# Designing a minibinder against a Poribacteria anti-sigma factor antagonist

The target is an anti-sigma factor antagonist from a Poribacteria bacterium.

Target sequence: MLHSLNNCRLTNSLKCCKIKKINWCFQFFRKSRRREFMATTIRQQDGVAILEPNGKIMGASVSELRDVITSQIDASDEPRILINFERVTMMDSSGLGTLMGAHVAATRKNGRIGVIHVGKNIKNLIVRSRLVSIFEHFDDEDAAVSGLSSGD

Starting minibinder sequence: PSKEEKEGLKEFLEFMIEYGKKKKVSPKRMADLIEMFAMMYPAAKKFGVAVKDILDYMRKLHLRMIQ

Folding the sequences together gives this model.
């Protein structure tokens, strides 16, 4: 039993395998995170998670945005999330429904979701109108971070 | 449909009746509420929220959405 461990140690192969395994896990984790961030950037400021989706929120990209928002909701007891739509060019009803579902989940934890730049590039009038009327709307990122980070 | 889904649908129908009684509601407004519920239901299940949570959220939004 203990003899096999001594044998591996004498050949130093056990140490190398352990070190290589740990390094492999870190490299794989970093690579996966970089690929994910190419679609949506995540920043933190004053306890507010700032999400910057890019392009079209429809089809497969809806699932990606949902996963990012879910991770932010799960990471906090009282999530404060800002979604910046400046780089969003299109959103369909499934994307809007997902954001509304996320808002339900955040609200259950006394969390808040705010939005900025909704009218910049999204052309669908119904989607724009509902984003503004359902979520807390702010003029810019500084105002949103201040408003969302306050305890009220 | 599950028992929870039937109860959630019942609560949604009761919400729609209550809303109509308290205010004159255009067919467009009624259709908007139905569309919102239909949109949120599949997505909310993926977040693990119950239909009751959706209806509570929609009751809160009723006071904020002016059409």
């Amino acid at each position: 039993m203990l003899h096999s461990l001594n044998n591996c140690r004498l050949t130093n192969s056990l140490k190398c395998c352990k070190i290589k395994k740990i390094n492999w896990c870190f490299q794989f984790f970093r690579k996966s995170r970089r690929r994910e961030f190419m679609a949506t950037t995540i920043r933190q400021q004053d306890g507010v998670a700032i999400l910057e989706p890019n392009g079209k929120i429809m089809g497969a990209s809806v699932s990606e945005l949902r996963d990012v928002i879910t991770s932010q909701i799960d990471a906090s007891d009282e999530p404060r999330i800002l979604i910046n739509f400046e780089r969003v060019t299109m959103m369909d009803s499934s994307g809007l429904g997902t954001l509304m579902g996320a808002h339900v989940a955040a609200t259950r934890k006394n969390g808040r979701i705010g939005v900025i730049h909704v009218g910049k590039n999204i052309k669908n009038l119904i989607v724009r109108s509902r984003l503004v009327s359902i979520f807390e709307h702010f003029d810019d990122e500084d105002a949103a971070v201040s408003g969302l980070s306050s305890g009220d | 449909p599950s028992k929870e889904e039937k109860e959630g649908l019942k609560e949604f129908l009761e919400f729609m009746i209550e809303y109509g009684k308290k205010k004159k509601v255009s067919p467009k407004r009624m259709a908007d509420l139905i569309e919102m519920f239909a949109m949120m239901y599949p997505a909310a299940k993926k977040f693990g929220v119950a239909v009751k949570d959706i209806l509570d959220y929609m009751r809160k939004l009723h006071l904020r959405m002016i059409q």

All structures and outcomes described here are computed with a structural model, so they are plausible predictions that no measurement has checked.

Trial 1. The edit M40W is made in the starting design, our first parent (the best design so far), and the modelled interface deteriorates sharply. Met40, on the binder's second helix, lies against the target's Met100, whereas the tryptophan variant has no reliable placement on the target. Methionine is slim and flexible, and the likely explanation is that a large, rigid indole cannot fit the same space. The parent stays.

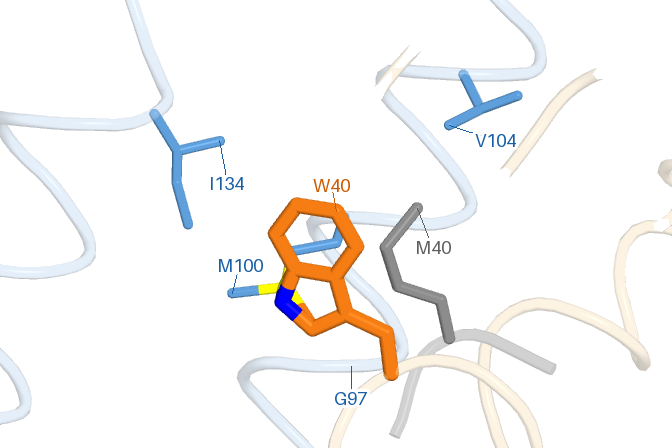
M40W beside target Gly97, Met100, Val104 and Ile134, with the old side chain in gray, the new one in orange and target residues in blue. Each close-up shows one of several predicted models, with close polar atoms joined by dashes; the discussion ignores those that don't recur across predictions.

Trial 2. With A43Q, K46D and F47S together on the second helix, the modelled interface deteriorates greatly. In the parent, Ala43 touches target Thr98, Lys46 sits against the similarly charged target Arg66, and Phe47 covers target Arg66, Thr98, Gly101, Ala102 and Ala105. The variant finds no convincing binding arrangement. Aspartate should suit a neighbouring arginine, but serine cannot replace the surface of a phenyl ring. That loss is a plausible cause, although the edits cannot be separated here, and none is kept.

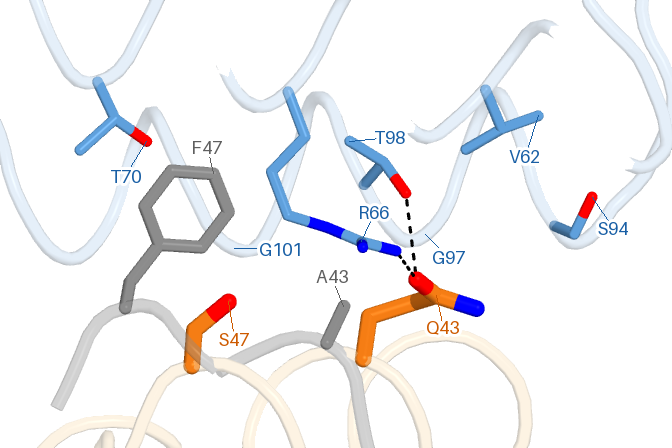
F47S and A43Q, with target residues including Arg66, Ser94, Thr98 and Gly101.

Trial 3. R29E, E35P and M39I, also on the second helix, bring a large deterioration in the modelled interface. The parent's Arg29 has no lasting contact, its Glu35 forms a salt bridge with target Arg130, and its Met39 rests on target Ser93 and Leu96. The variant cannot be placed with confidence. Proline is a reasonable suspect, since it removes the charge and lacks the backbone hydrogen bond donor that a helix needs. The parent is unchanged.

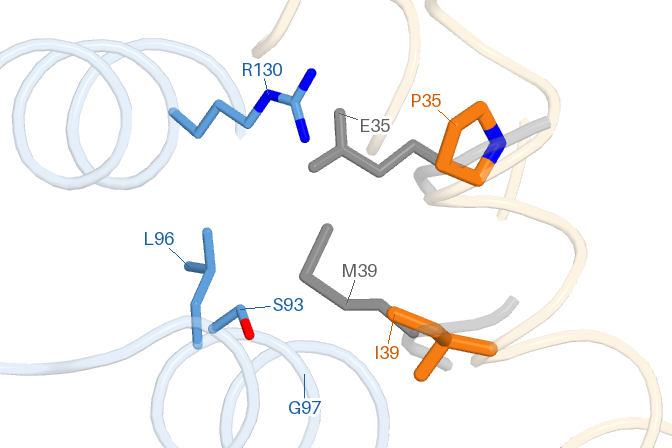
M39I and E35P overlaid on the parent's pose, near target Ser93, Leu96, Gly97 and Arg130.

Trial 4. The edit is L33Y, and the modelled interface improves. Neither leucine nor tyrosine at this second-helix position keeps a steady hold on the target, so the contacts do not explain the gain. The aromatic ring may alter how the binder's own helices settle together. The Tyr33 design becomes the parent.

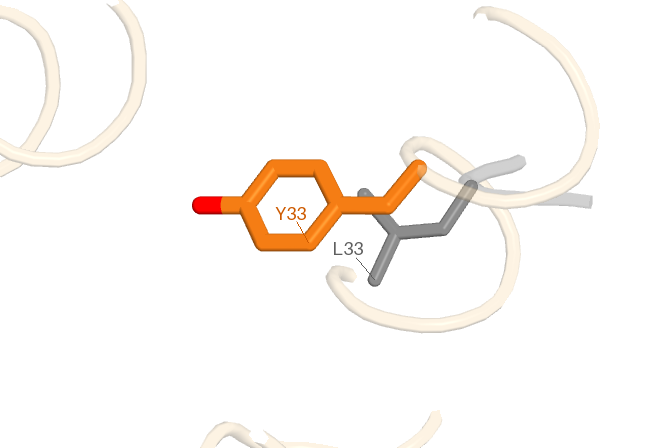
L33Y, with no target residue near enough to draw.

Trial 5. When M39I, Y41F and L61A are combined, the modelled interface deteriorates severely. In the parent, Met39 touches target Leu96, Tyr41 has no regular partner on the target, and Leu61, on the third helix, meets target Ile134. No dependable complex is predicted after the edits. Shortening leucine to alanine could give up a useful hydrophobic contact, but this trial alone cannot assign the blame. The set is dropped.

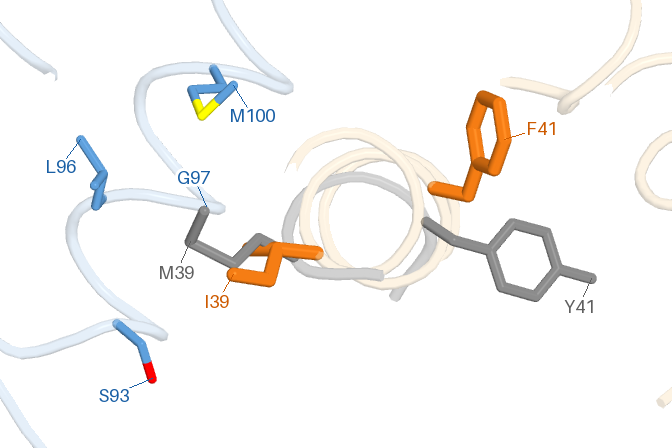
M39I and Y41F superimposed on the parent's pose, with target Ser93, Leu96, Gly97 and Met100.

Trial 6. F47Q alone makes the modelled interface deteriorate steeply. The binder's Phe47 spreads across target Arg66, Thr70, Thr98, Gly101, Ala102 and Ala105, and with glutamine the binder loses its well-defined position. Glycine and alanine leave a shallow surface on a helix, which a flat ring can cover well. A flexible, polar amide probably cannot do that job, and the same reasoning fits the serine of trial 2. Phe47 remains.

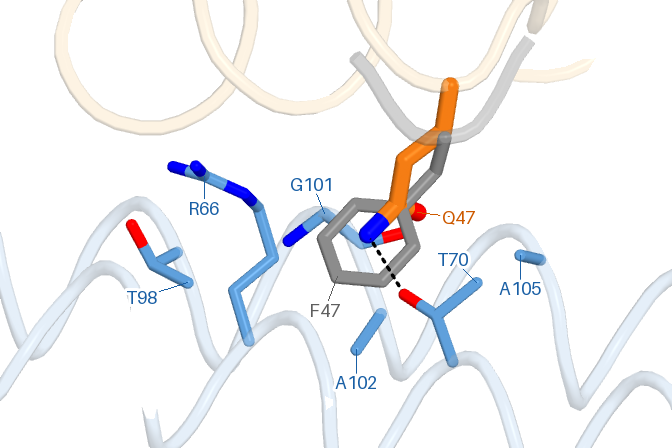
F47Q among target Arg66, Thr70, Thr98, Gly101, Ala102 and Ala105.

Trial 7. Under K21R, Y41F and A50S, the modelled interface deteriorates heavily. These binder positions lie on the first helix, the second helix and the following loop, respectively, and none consistently touches the target in the parent. Even so, the variant has no trustworthy placement, a result the contacts leave unexplained. Chemically mild substitutions can evidently matter without a direct contact, and the parent stands.

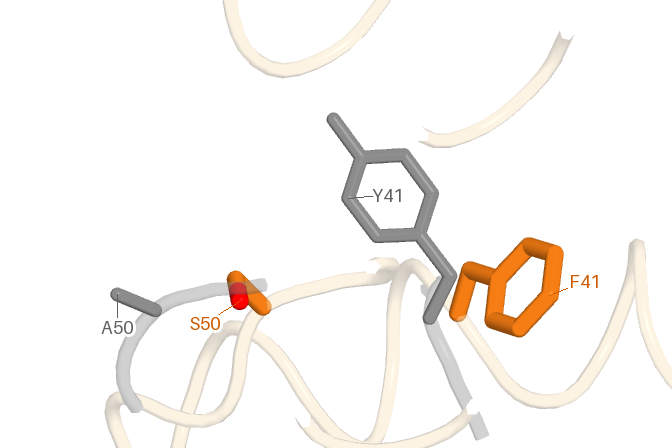
A50S and Y41F, with no target residue within drawing distance.

Trial 8. The edits are M40I, K46W and R64L, and the modelled interface deteriorates by a wide margin. Beforehand, binder Met40 meets target Met100, binder Lys46 lies along target Arg66, and Arg64 on the binder's third helix has no stable contact. Afterwards, no clear binding mode emerges. Isoleucine branches close to the backbone and tryptophan is bulky, so either might crowd the interface, but neither is tested alone. All three are discarded.

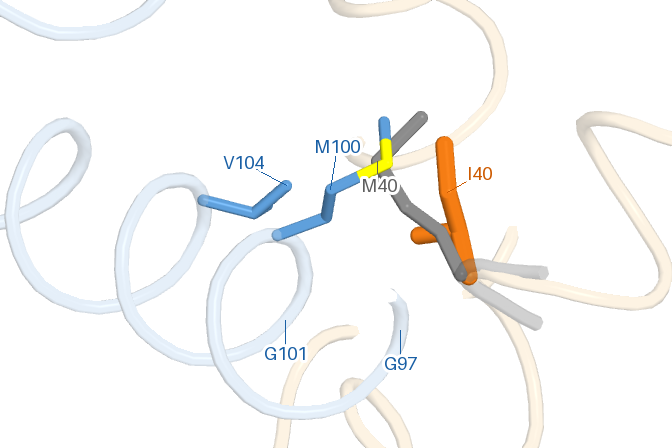
M40I next to target Gly97, Met100, Gly101 and Val104.

Trial 9. With M39I by itself, the modelled interface improves. The binder's Met39 packs against target Leu96, while Ile39 only grazes target Ser93, Leu96 and Gly97, so tighter packing does not account for the gain. Perhaps a shorter, less mobile hydrophobic side chain is easier to accommodate here. The losses in trials 3 and 5 now seem to come from the accompanying edits or from the combinations. Ile39 joins Tyr33 in the parent.

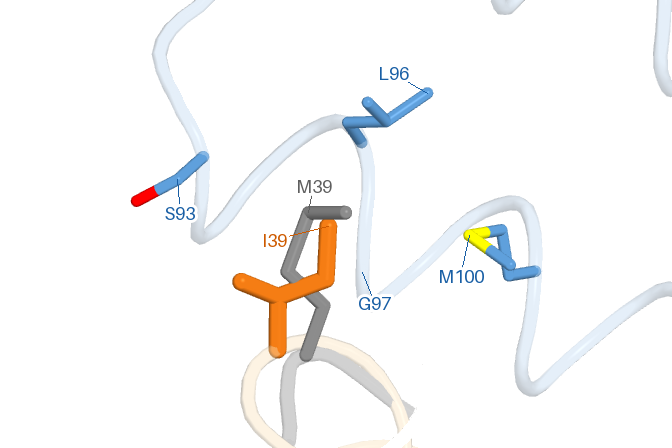
M39I facing target Ser93, Leu96, Gly97 and Met100.

Trial 10. K21R is tried alone, and the modelled interface deteriorates. Both side chains at this first-helix position are positive, and neither has a persistent target contact, so the interface offers no explanation. The edit may have contributed to the larger loss in trial 7, although the parent there is different. The binder keeps Lys21.

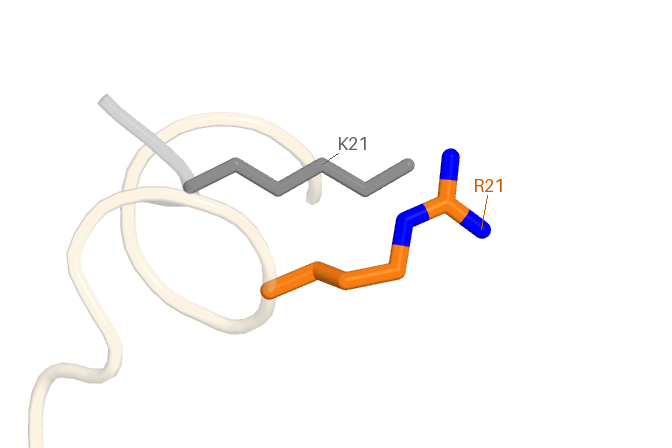
K21R, with no target residue close enough to appear.

Trial 11. Y19E, Y41F and A43E go in together, and the modelled interface improves greatly. Where binder Ala43 touches target Thr98, Glu43 forms a salt bridge with target Arg66 and lies against target Ser94 and Gly97. Glutamate suits such a site because its methylene groups can rest on a helix while its carboxylate reaches a positive partner. Binder positions 19 and 41 have no steady contact before or after. Elsewhere, binder Ile39 gains packing with target Ser94, and binder Met40 with target Ser93 and Leu96. The salt bridge from binder Glu35 to target Arg130 disappears, as does the packing of binder Met36 with target Met100 and of binder Val49 with target Arg108. The new salt bridge is the most visible explanation, but no variant isolates A43E. All three edits are carried forward.

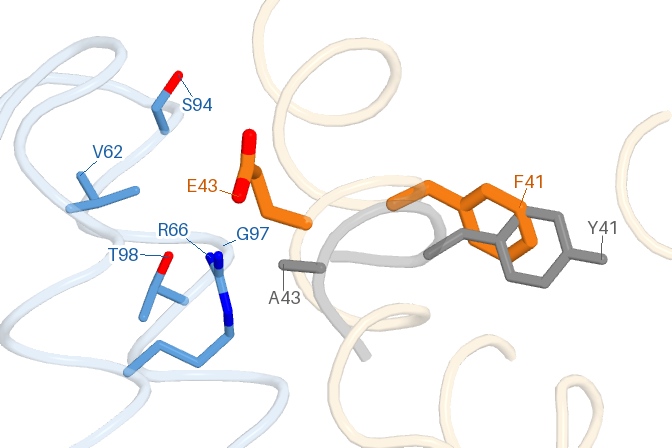
A43E and Y41F, with target Val62, Arg66, Ser94, Gly97 and Thr98.

Trial 12. After M58K, the modelled interface deteriorates drastically. Met58, on the binder's third helix, contacts target Met100 in the parent, and the lysine variant has no reliable bound arrangement. The two side chains are similar in length, but lysine ends in a charge that is costly to take out of water. That cost probably makes it a poor neighbour for the target's methionine. Met58 is retained.

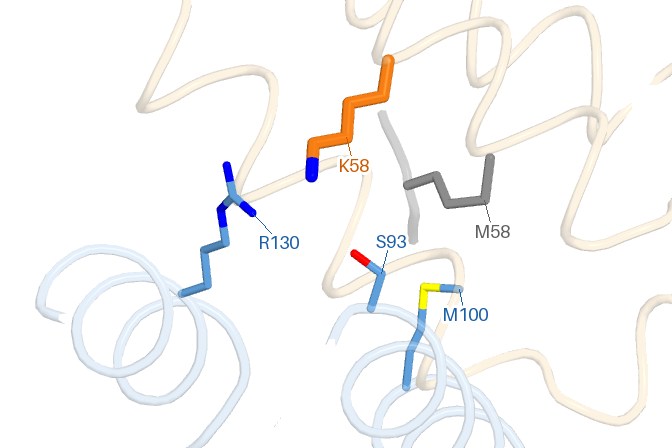
M58K laid onto the parent's pose, near target Ser93, Met100 and Arg130.

Trial 13. Combining M40Y, K46Y and L61D causes a major deterioration of the modelled interface. The parent's Met40 lies over target Ser93, Leu96, Gly97 and Met100, its Lys46 beside target Arg66, and its Leu61 against target Ser133 and Ile134. The variant's position on the target is uncertain. Tyrosine at 40 may repeat the crowding suspected in trial 1, and aspartate at 61 puts a charge where a hydrophobic contact stands. Either could be responsible, and the parent is kept.

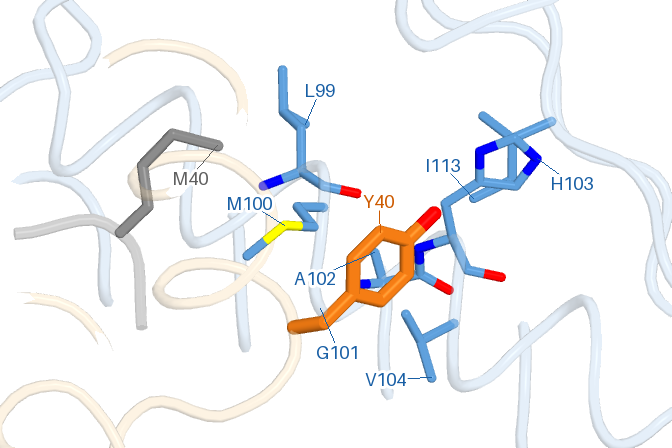
M40Y overlaid on the parent's pose, with target residues including Leu99, Met100, His103 and Val104.

Trial 14. The single edit D53A leads the modelled interface to deteriorate sharply. Asp53, on the binder's third helix, forms a salt bridge with target Arg108, and with alanine there is no confidently predicted complex. Alanine is small and favors helices, so neither a clash nor a broken helix is likely. The more natural inference is that the charge pair helps anchor the binder. Asp53 stays.

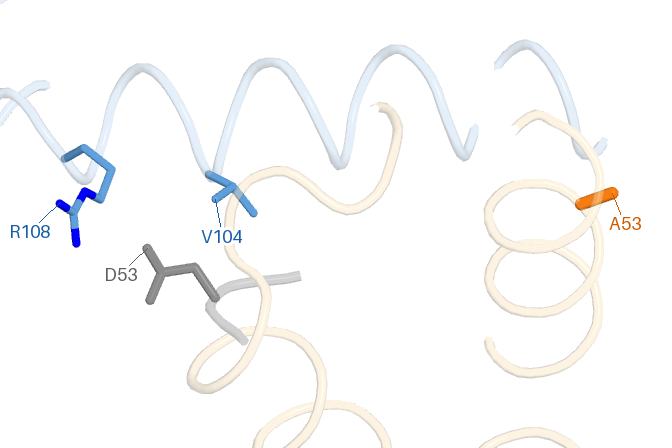
D53A superimposed on the parent's pose, beside target Val104 and Arg108.

Trial 15. M40G leaves the modelled interface about the same. Binder Met40 packs against target Ser93, Leu96, Gly97 and Met100, whereas Gly40 only brushes Ser93, Gly97 and Met100. Other binder residues seem to compensate: Met36 reaches target Leu96, and Phe37 and Leu61 reach target Met100, although Met58 loses its contact there. Read alongside trial 1, this suggests that position 40 tolerates an empty space better than extra bulk. With no clear gain, the parent keeps Met40.

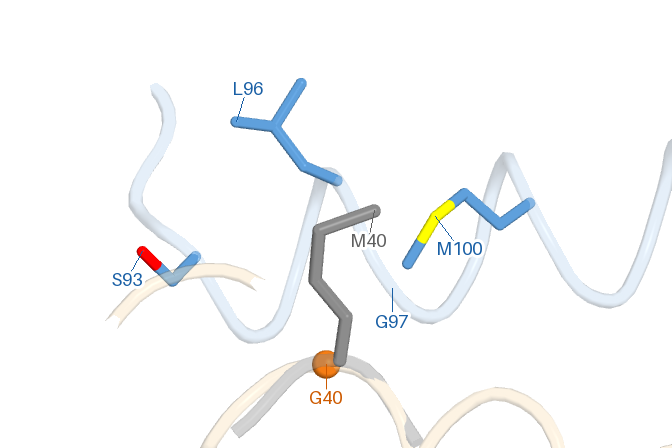
M40G opposite target Ser93, Leu96, Gly97 and Met100.

Trial 16. With E43L, D53T and L61F, the modelled interface deteriorates severely. The edits remove the acids that pair with target Arg66 and Arg108, and enlarge the side chain facing target Ser133 and Ile134. No convincing placement survives. Loss of the salt bridges would fit trials 11 and 14, though the phenylalanine's share is unknown. None of the edits is adopted.

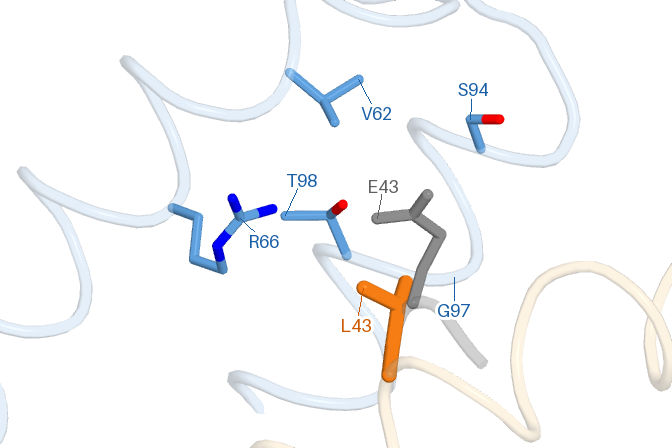
E43L laid onto the parent's pose, with target Val62, Arg66, Ser94, Gly97 and Thr98.

Trial 17. The edit is F47Y, and the modelled interface holds roughly steady. Binder Tyr47 preserves the ring's contacts with target Arg66, Thr98, Gly101 and Ala102, adds target Ala105, and hydrogen bonds to both the side chain and the backbone of target Thr98. Binder Val49 regains target Arg108, while binder Met40 loses target Ser93. New hydrogen bonds need not bring a net gain, possibly because the hydroxyl gives up water to make them. The ring appears to be what matters, and Phe47 stays in the parent.

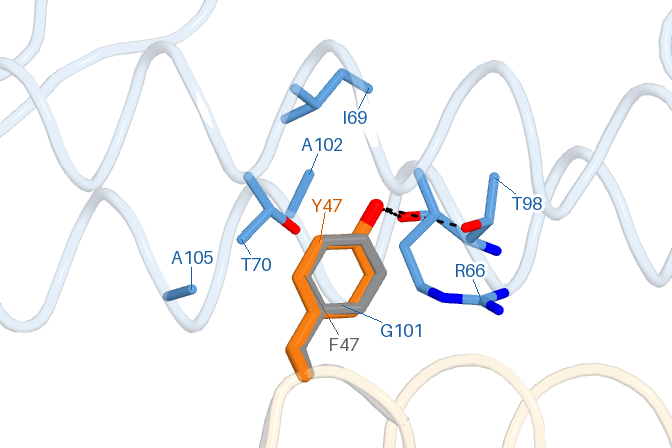
F47Y with target residues including Arg66, Thr98, Gly101, Ala102 and Ala105.

Trial 18. When F47Y is joined by D53L and L61E, the modelled interface deteriorates greatly. In the parent, Phe47 covers the patch around target Gly101, Asp53 pairs with target Arg108, and Leu61 meets target Ser133 and Ile134. The variant cannot be positioned reliably. Since F47Y alone is neutral in this parent, the likely causes are the missing acid at 53, the new charge at 61, or both. The parent is retained.

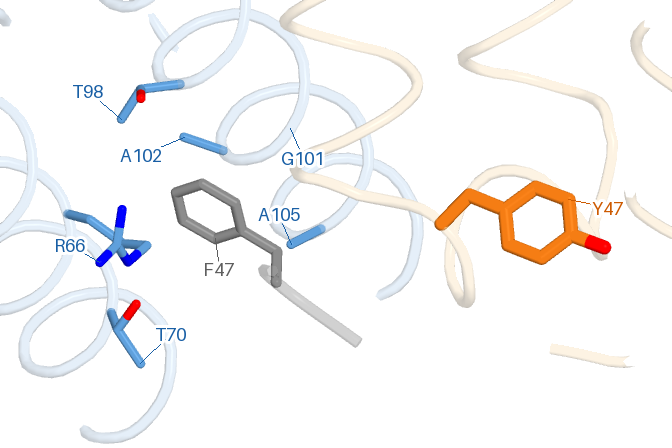
F47Y overlaid on the parent's pose, among target Arg66, Thr70, Thr98, Gly101, Ala102 and Ala105.

The best design overall is the one from trial 11. It carries Y19E, L33Y, M39I, Y41F and A43E, and its modelled interface is confidently predicted and greatly improved over the start.

Final sequence: PSKEEKEGLKEFLEFMIEEGKKKKVSPKRMADYIEMFAIMFPEAKKFGVAVKDILDYMRKLHLRMIQ

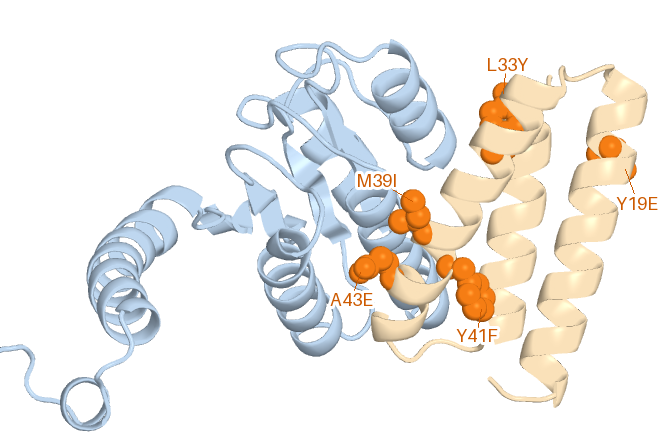
The whole final complex, with the target in pale blue, the binder in pale orange and the side chains that differ from the start as orange spheres.

For this target, the predictions favor a binder that covers the helical surface from target Ser93 to Ala105 with mostly nonpolar side chains and offers acids to the flanking arginines. Binder Asp53 pairs with target Arg108, and binder Glu43 with target Arg66, though only the former is tested by a single edit. Binder position 47 calls for an aromatic ring over target Gly101 and Ala102, with phenylalanine and tyrosine doing about equally well.

Around target Met100, the favored binder has Met40, Met58 and Tyr57, the last of which also hydrogen bonds to target His103 and the backbone of target Ile134 but is never varied. Isoleucine is preferred to methionine at binder position 39, and binder Leu61 supplies a hydrophobic partner for target Ile134. Away from the contacts, the predictions favor Tyr33 and Lys21 in the binder, for reasons that remain unclear.

The predictions argue against a bulky ring at binder position 40, a polar side chain without a ring at 47, lysine at 58 and removal of the acid at 53. Proline within the second helix and replacements for the binder's Leu61 also look unfavorable, although that evidence comes only from combined edits.